# A minibinder for the aromatic face of VirK

A tryptophan lay on a β-strand of the bacterial protein VirK, forming an aromatic patch with nearby phenylalanines and a loop tyrosine. This site was the target of a 63-residue helical minibinder. All structures and binding outcomes here were computed, not measured.

Target: MIAKKLLIALSIAVPCVSAHAGPTIRLSGLTEVENALNQGASVSVAVDLSKCAPAGTTSTPGTTRGGLRINAYRITPDGTLSFADEHATVDASGQPIWQFIRYQVKPDQTVAFSTDLFALPSYNRLAPRISYACAIDQGIAFFVERH

Starting binder: MTYSFDTVISLFAYYSKRNGKPAEDFQDVLRVIAELFAQDDDYIDEEDFKRIKEMFKKAEEEQ

Folding the sequences together gives this model.
Amino acid sequence: MIAKKLLIALSIAVPCVSAHAGPTIRLSGLTEVENALNQGASVSVAVDLSKCAPAGTTSTPGTTRGGLRINAYRITPDGTLSFADEHATVDASGQPIWQFIRYQVKPDQTVAFSTDLFALPSYNRLAPRISYACAIDQGIAFFVERH
Amino acid sequence: MTYSFDTVISLFAYYSKRNGKPAEDFQDVLRVIAELFAQDDDYIDEEDFKRIKEMFKKAEEEQ
């Protein structure tokens, strides 16, 4: 009611708040993540594989902790949000490797995490795909900054 | 016709090797490969594969 008059005043007072980094907000479901991405927001991902379960042919518990910002993504017809990350790093023995990571966020809020490892500089595959079954807020968490 | 992820990575390795270390444009090729294979499908179609090959060709000509 009286807040309508405050809206008029605020349109003058806060024209460029989007120029500042706002608080980081945790997104609790696929719908929230998808809406944020479709509106052009910057979405960050935090990874803790120790909170995921081994999947596929993987039998070793995960220990990786990391993060990324989602750049490119796809929504497939079944409602799955898909995105990837790639980078050069070193394995436990100090050998250079190239790592390709895929994320499949399903409508049931589960997240399939998979990684493919290649030797550098040959790009020979080092192992079968390594896979973990995670979920939103269980091994994989999503965050957005307010405008 | 479709092309597998391992085939595309092998092609990348071939071009990277014959040009020495990856040039700046080769890192752009890796980014495109990552975007194309982000989904849970290890195959891309002819059009996407042609795009990758054209990017390699362009990167070689600029070196």
């Amino acid at each position: 009611m009286i807040a309508k008059k405050l809206l008029i005043a605020l349109s003058i007072a806060v024209p460029c708040v989007s120029a500042h980094a706002g608080p980081t907000i945790r997104l609790s479901g696929l719908t929230e993540v998808e809406n944020a991405l479709n509106q052009g927001a910057s979405v960050s991902v935090a990874v803790d594989l120790s909170k995921c379960a081994p999947a596929g042919t993987t039998s070793t518990p995960g220990t990786t902790r990391g993060g990324l910002r989602i750049n490119a993504y796809r929504i497939t017809p079944d409602g799955t949000l898909s995105f990837a990350d790639e980078h050069a790093t070193v394995d436990a023995s100090g050998q250079p490797i190239w790592q390709f990571i895929r994320y499949q966020v399903k409508p049931d809020q589960t997240v399939a995490f998979s990684t493919d490892l290649f030797a550098l500089p040959s790009y020979n595959r080092l192992a079968p795909r390594i896979s973990y079954a995670c979920a939103i807020d269980q091994g994989i968490a999503f965050f957005v900054e307010r405008h | 016709m479709t092309y597998s992820f391992d085939t595309v990575i092998s092609l990348f390795a071939y071009y990277s090797k014959r040009n020495g270390k990856p040039a700046e444009d080769f890192q752009d090729v890796l980014r495109v490969i990552a975007e194309l294979f982000a989904q849970d499908d290890d195959y891309i179609d002819e059009e996407d594969f042609k795009r990758i090959k054209e990017m390699f060709k362009k990167a070689e000509e600029e070196q």

The patch comprised VirK's Trp98, Phe100, Phe118 and Tyr123. The binder's first two helices covered it, while the loop after helix 2 reached the target's Arg102, Gln104 and Arg129. Each variant was compared with the parent sequence, meaning the best design up to that point.

## 1. F5M, F12V and L30Y

The binder's Phe5, in helix 1, rested against VirK's Trp98, Phe100, Asp116 and Phe118. Its Phe12 met Tyr123, and Leu30 in helix 2 met Trp98. The variant scored below the parent sequence and could not be placed reliably. Losing the ring at position 5 or adding bulk at 30 may have spoiled the fit.

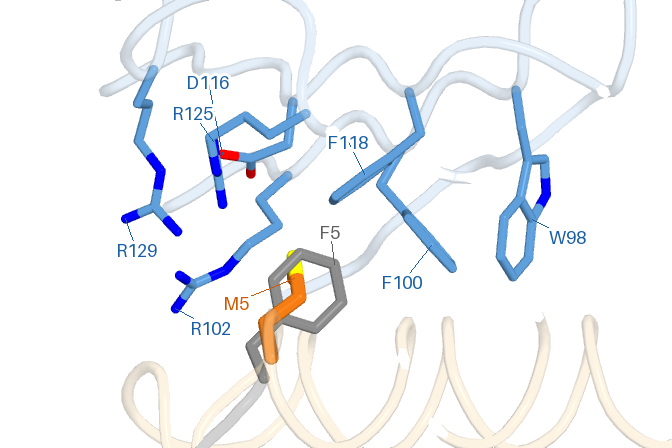
F5M amid VirK's Trp98, Phe100 and Phe118, with the old side chain gray, the new one orange and target residues blue. Dashes in these pictures mark polar contacts in a single prediction; the text counts only contacts that most of the models share.

## 2. E35I, F37E and D41W

In helix 2, Glu35 touched the target's Ala72, and Phe37 lay against Phe100 while its backbone hydrogen-bonded to Arg102. The binder's loop residue Asp41 only grazed Arg102. This combination scored far below the parent sequence, with no dependable binding geometry. One plausible cost was putting a carboxylate where a ring had covered nonpolar surface.

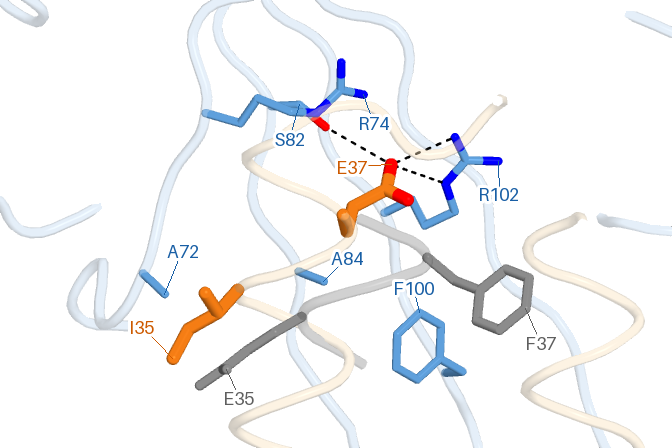
F37E and E35I near VirK's Ala72, Phe100 and Arg102.

## 3. F12V and A13G

Both substitutions shrank helix 1 residues that leaned on VirK's Tyr123. The variant scored far above the parent sequence and replaced it.

Val12 kept the tyrosine contact, whereas Gly13 merely brushed Pro121, Ser122 and Tyr123. The binder's Asp6 settled against Arg125, already its salt-bridge partner, and Ala34 lost contact with the target's Glu86. Glycine usually costs helix stability, but less bulk here probably let the helix sit better against the target's loop. Neither substitution was tested alone.

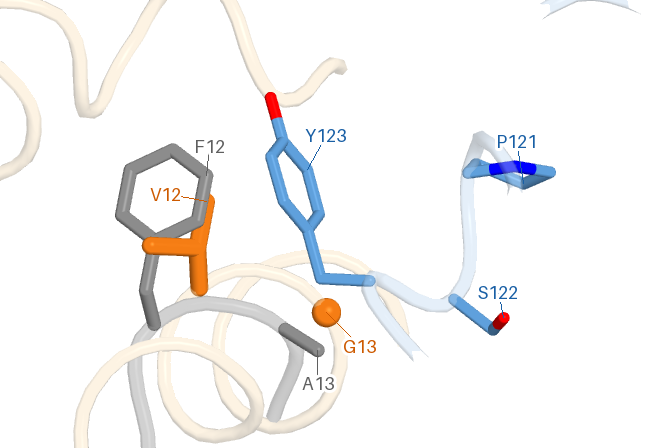
A13G and F12V beside VirK's Pro121, Ser122 and Tyr123.

## 4. D6M, L30M and F37D

In the new parent sequence, Asp6 paired with VirK's Arg125, Leu30 touched Trp98, and Phe37 engaged Phe100 and Arg102. Replacing all three gave a variant that scored far below it and had an uncertain position on the target. Removing a salt bridge and bringing charge toward Phe100 were both likely penalties.

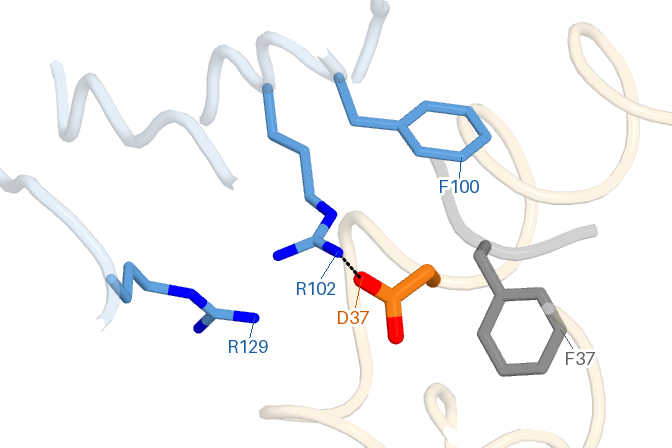
F37D with VirK's Phe100, Arg102 and Arg129.

## 5. D6Y and D40H

Rings replaced two binder aspartates: Asp6, the partner of Arg125, and loop residue Asp40, which touched VirK's Gln104 and made a backbone hydrogen bond to it. The pair scored far below the parent sequence. No reliable complex emerged, perhaps because tyrosine could not offer the arginine a negative charge.

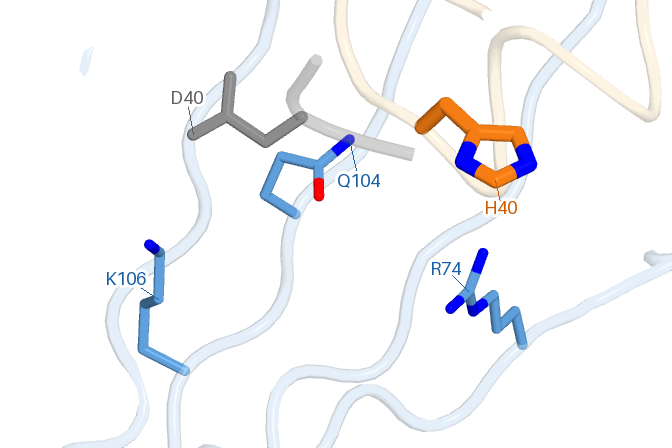
D40H, overlaid on the parent's pose, near VirK's Arg74, Gln104 and Lys106.

## 6. I9A, G13E and A34V

The binder's Ile9 sat among Trp98, Phe118 and Tyr123, Gly13 skimmed the Tyr123 loop, and Ala34 touched Phe100. This variant scored far below the parent sequence, and its placement was unresolved. Alanine may have left a hydrophobic gap, while glutamate and valine may have crowded tight spots.

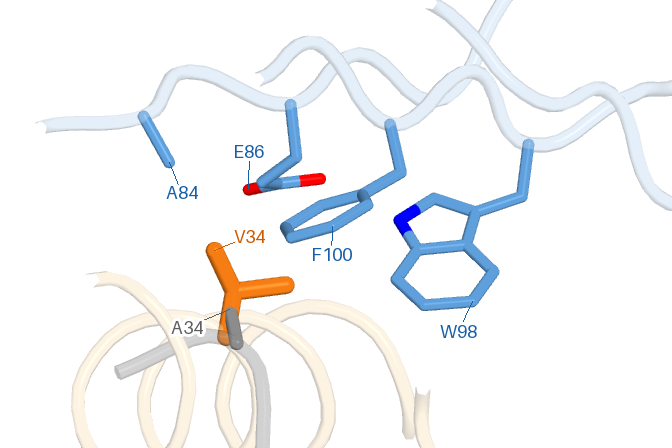
A34V among VirK's Ala84, Glu86, Trp98 and Phe100.

## 7. F5Y, A38F and D40Y

Phe5 faced the aromatic patch, Ala38 in helix 2 touched VirK's Phe83, and both Ala38 and Asp40 made backbone hydrogen bonds to Gln104. Together the substitutions scored far below the parent sequence. With no trustworthy pose, the explanation was tentative: the new rings may not have fitted, or the Tyr5 hydroxyl may have been costly to bury.

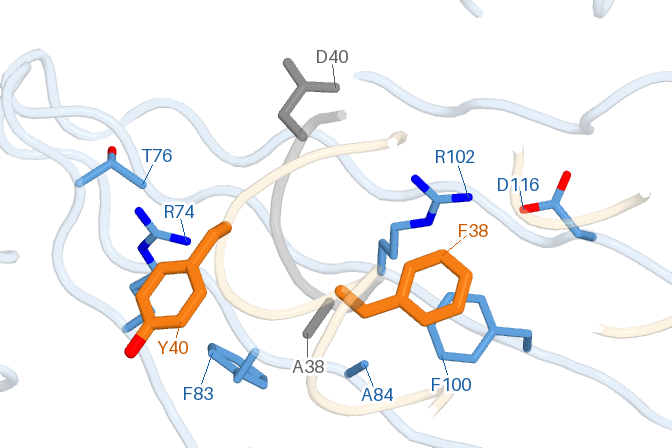
A38F and D40Y, overlaid on the parent's pose, near VirK's Arg74, Phe83 and Arg102.

## 8. F37L, Q39E and D40G

Phe37 covered the target's Phe100, while in the binder's loop Gln39 hydrogen-bonded to Arg74 and Asp40 to Gln104. The result scored far below the parent sequence and lacked a well-defined interface. Leucine possibly covered Phe100 less well, and glycine may have loosened the loop.

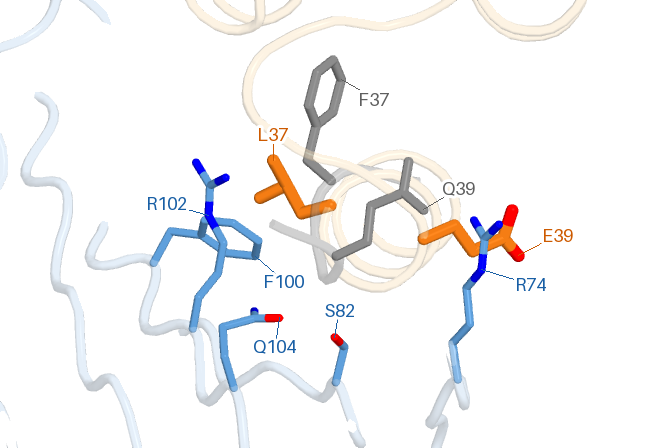
Q39E and F37L, overlaid on the parent's pose, near VirK's Arg74, Ser82 and Phe100.

## 9. A38Y and D40Y

Tyrosines replaced Ala38, beside VirK's Phe83, and Asp40, beside Gln104. This variant scored far below the parent sequence, without a convincing docked arrangement. Since Phe5 was intact this time, the result strengthened the suspicion that one or both positions had little room for a ring.

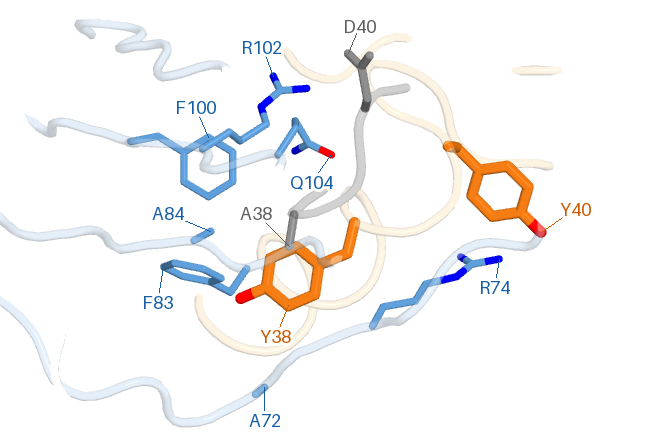
A38Y and D40Y, overlaid on the parent's pose, near VirK's Phe83, Arg102 and Gln104.

## 10. F5L, I9M and K58E

The binder's Phe5 and Ile9 shared Trp98 and Phe118, whereas Lys58 in helix 3 had no consistent target contact. The variant scored below the parent sequence.

Leu5 retained Phe100, Asp116 and Phe118 but lost Trp98, Met9 kept isoleucine's partners, and Glu58 stayed clear. Elsewhere, the binder's Leu30 reached Tyr123 and Ala34 reached Glu86, but the backbone hydrogen bonds to Gln104 disappeared and Asp40 approached VirK's Asp78. The losses and this like-charge encounter probably outweighed the gains.

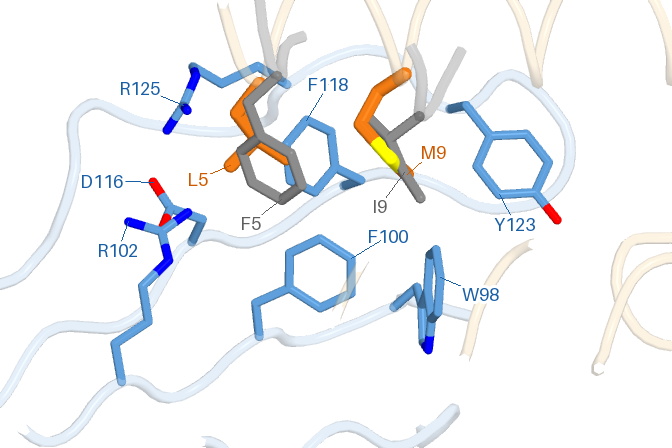
F5L and I9M against VirK's Trp98, Phe100, Phe118 and Tyr123.

## 11. F37V and A38Q

These neighbors at the end of helix 2 touched VirK's Phe100 and Phe83, respectively. Their replacements scored far below the parent sequence and left the binding mode uncertain. Short, β-branched valine may have both covered less surface and weakened the helix, and glutamine may have been too large.

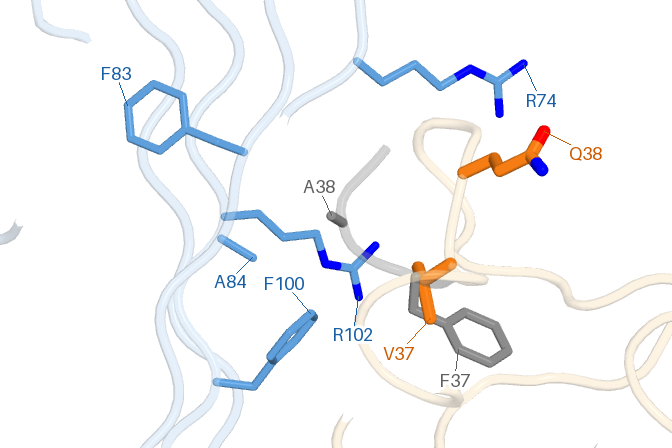
A38Q and F37V, overlaid on the parent's pose, near VirK's Phe83, Phe100 and Arg102.

## 12. F5I, D6E and Q39M

The binder's Phe5 lay on the aromatic patch, Asp6 paired with Arg125, and Gln39 bonded to Arg74. The variant scored far below the parent sequence and yielded no dependable contacts. Glutamate preserved the charge, so the missing ring was a natural suspect, although the effects could not be separated.

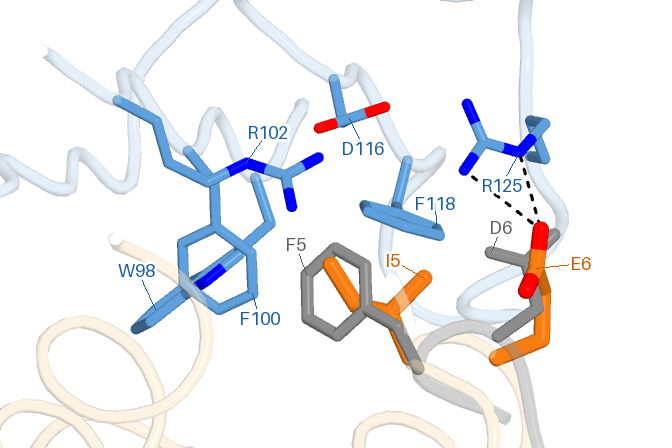
F5I and D6E near VirK's Trp98, Phe118 and Arg125.

## 13. R31K, V32A and Q39Y

Arg31 and Val32 in helix 2 made no lasting contact with VirK, while Gln39 hydrogen-bonded to its Arg74. This variant scored above the parent sequence, and all three substitutions were carried forward.

Tyr39 lay against the target's Tyr73, Arg74 and Ser82, while Lys31 and Ala32 remained off the interface. The binder's Asp41 gained a backbone hydrogen bond to Arg102, Leu30 reached Tyr123, and Ala34 shifted from Phe100 to Trp98. Its Ala23 and Glu35 let go of Tyr123 and Ala72, respectively. Tyrosine's broad face suits an arginine neighbor, making Q39Y the likeliest contributor, though it was never isolated.

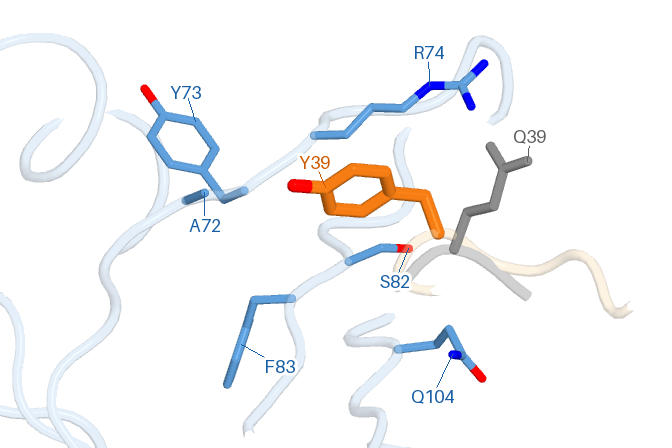
Q39Y beside VirK's Tyr73, Arg74 and Ser82.

## 14. I9M and S16A

In helix 1, Ile9 bridged VirK's Trp98, Phe118 and Tyr123, and Ser16 had no regular partner. The pair scored far below the updated parent sequence.

Met9 lost Tyr123, which Ala16 picked up. Although the binder's Ala23 and Ala34 gained contacts, Phe5 left Trp98, Asp6 lay less closely against Arg125, and Asp41 lost its bond to Arg102. The binder seemed to have shifted into a poorer fit.

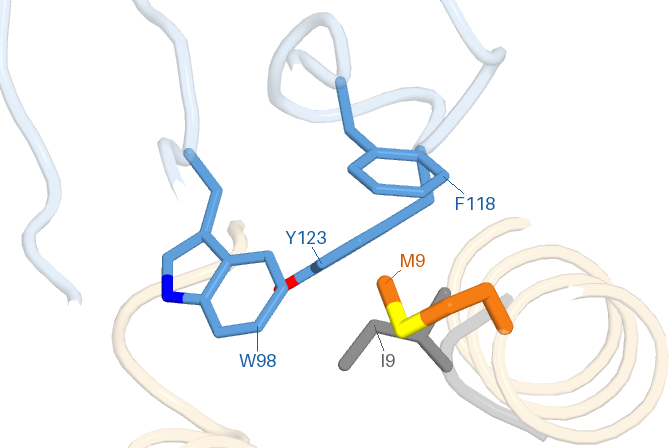
I9M with VirK's Trp98, Phe118 and Tyr123.

## 15. Y15F and S16A

Each substitution removed a hydroxyl from a helix 1 residue with no persistent target contact. The variant scored far below the parent sequence. Neither new residue engaged VirK, and only the bond from the binder's Asp41 to Arg102 was lost, so the contacts did not explain a drop this large.

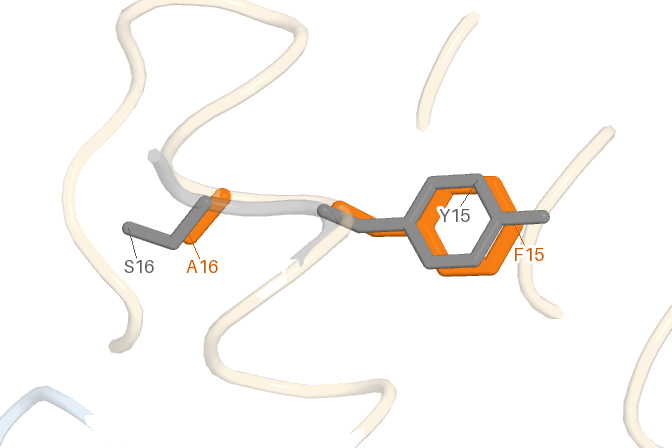
Y15F and S16A, with no target residue near enough to draw.

## 16. A23V and F26L

In helix 2, Ala23 grazed VirK's Tyr123, and Phe26 made no sustained target contact. These substitutions scored far below the parent sequence.

Val23 now touched the target's Leu120, and Leu26 touched Tyr123. However, the binder's Ala34 traded Trp98 for Glu86 and Phe100, and Asp6 lost its close packing with Arg125. Changing Phe26 may have disturbed the arrangement of the helices.

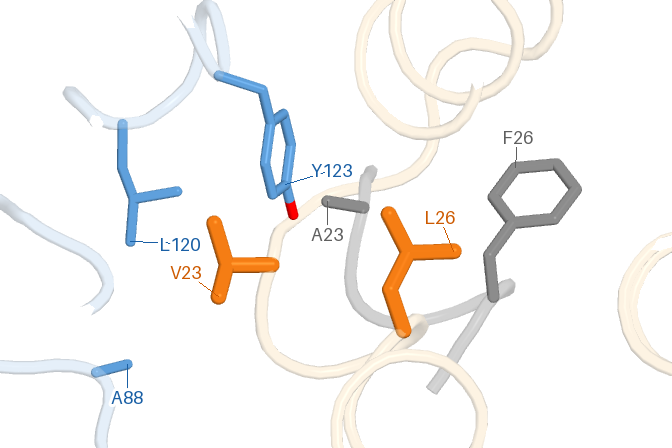
A23V and F26L near VirK's Ala88, Leu120 and Tyr123.

## What VirK wanted from a binder

Variant 13 was the best overall, carrying F12V, A13G, R31K, V32A and Q39Y. It scored far above the starting design, with a confidently predicted interface.

Final binder: MTYSFDTVISLVGYYSKRNGKPAEDFQDVLKAIAELFAYDDDYIDEEDFKRIKEMFKKAEEEQ

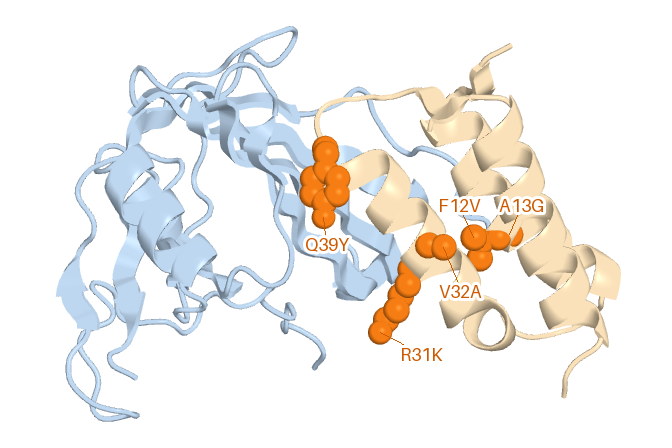
The final complex, with VirK pale blue, the binder pale orange and side chains that differ from the start as orange spheres.

The predictions favored a hydrophobic binder face, with phenylalanines at 5 and 37, isoleucine at 9, leucine at 30 and alanine at 34 covering VirK's aromatic patch. They preferred the small pair Val12 and Gly13 beside the target's Tyr123 loop, and probably a tyrosine at 39 against Arg74. At the rim, the favored design paired its Asp6 with Arg125 and its Asp42 with Arg102 and Arg129, although Asp42 was never varied. Its Phe37 and Asp41 also made backbone hydrogen bonds to Arg102.

The predictions disfavored variants that replaced Phe5, Asp6, Ile9, Phe37 or Asp40, enlarged Ala38, or altered Tyr15, Ser16, Ala23 or Phe26 outside the main interface. Because every variant combined substitutions, these cautions applied more firmly to the combinations than to any single position.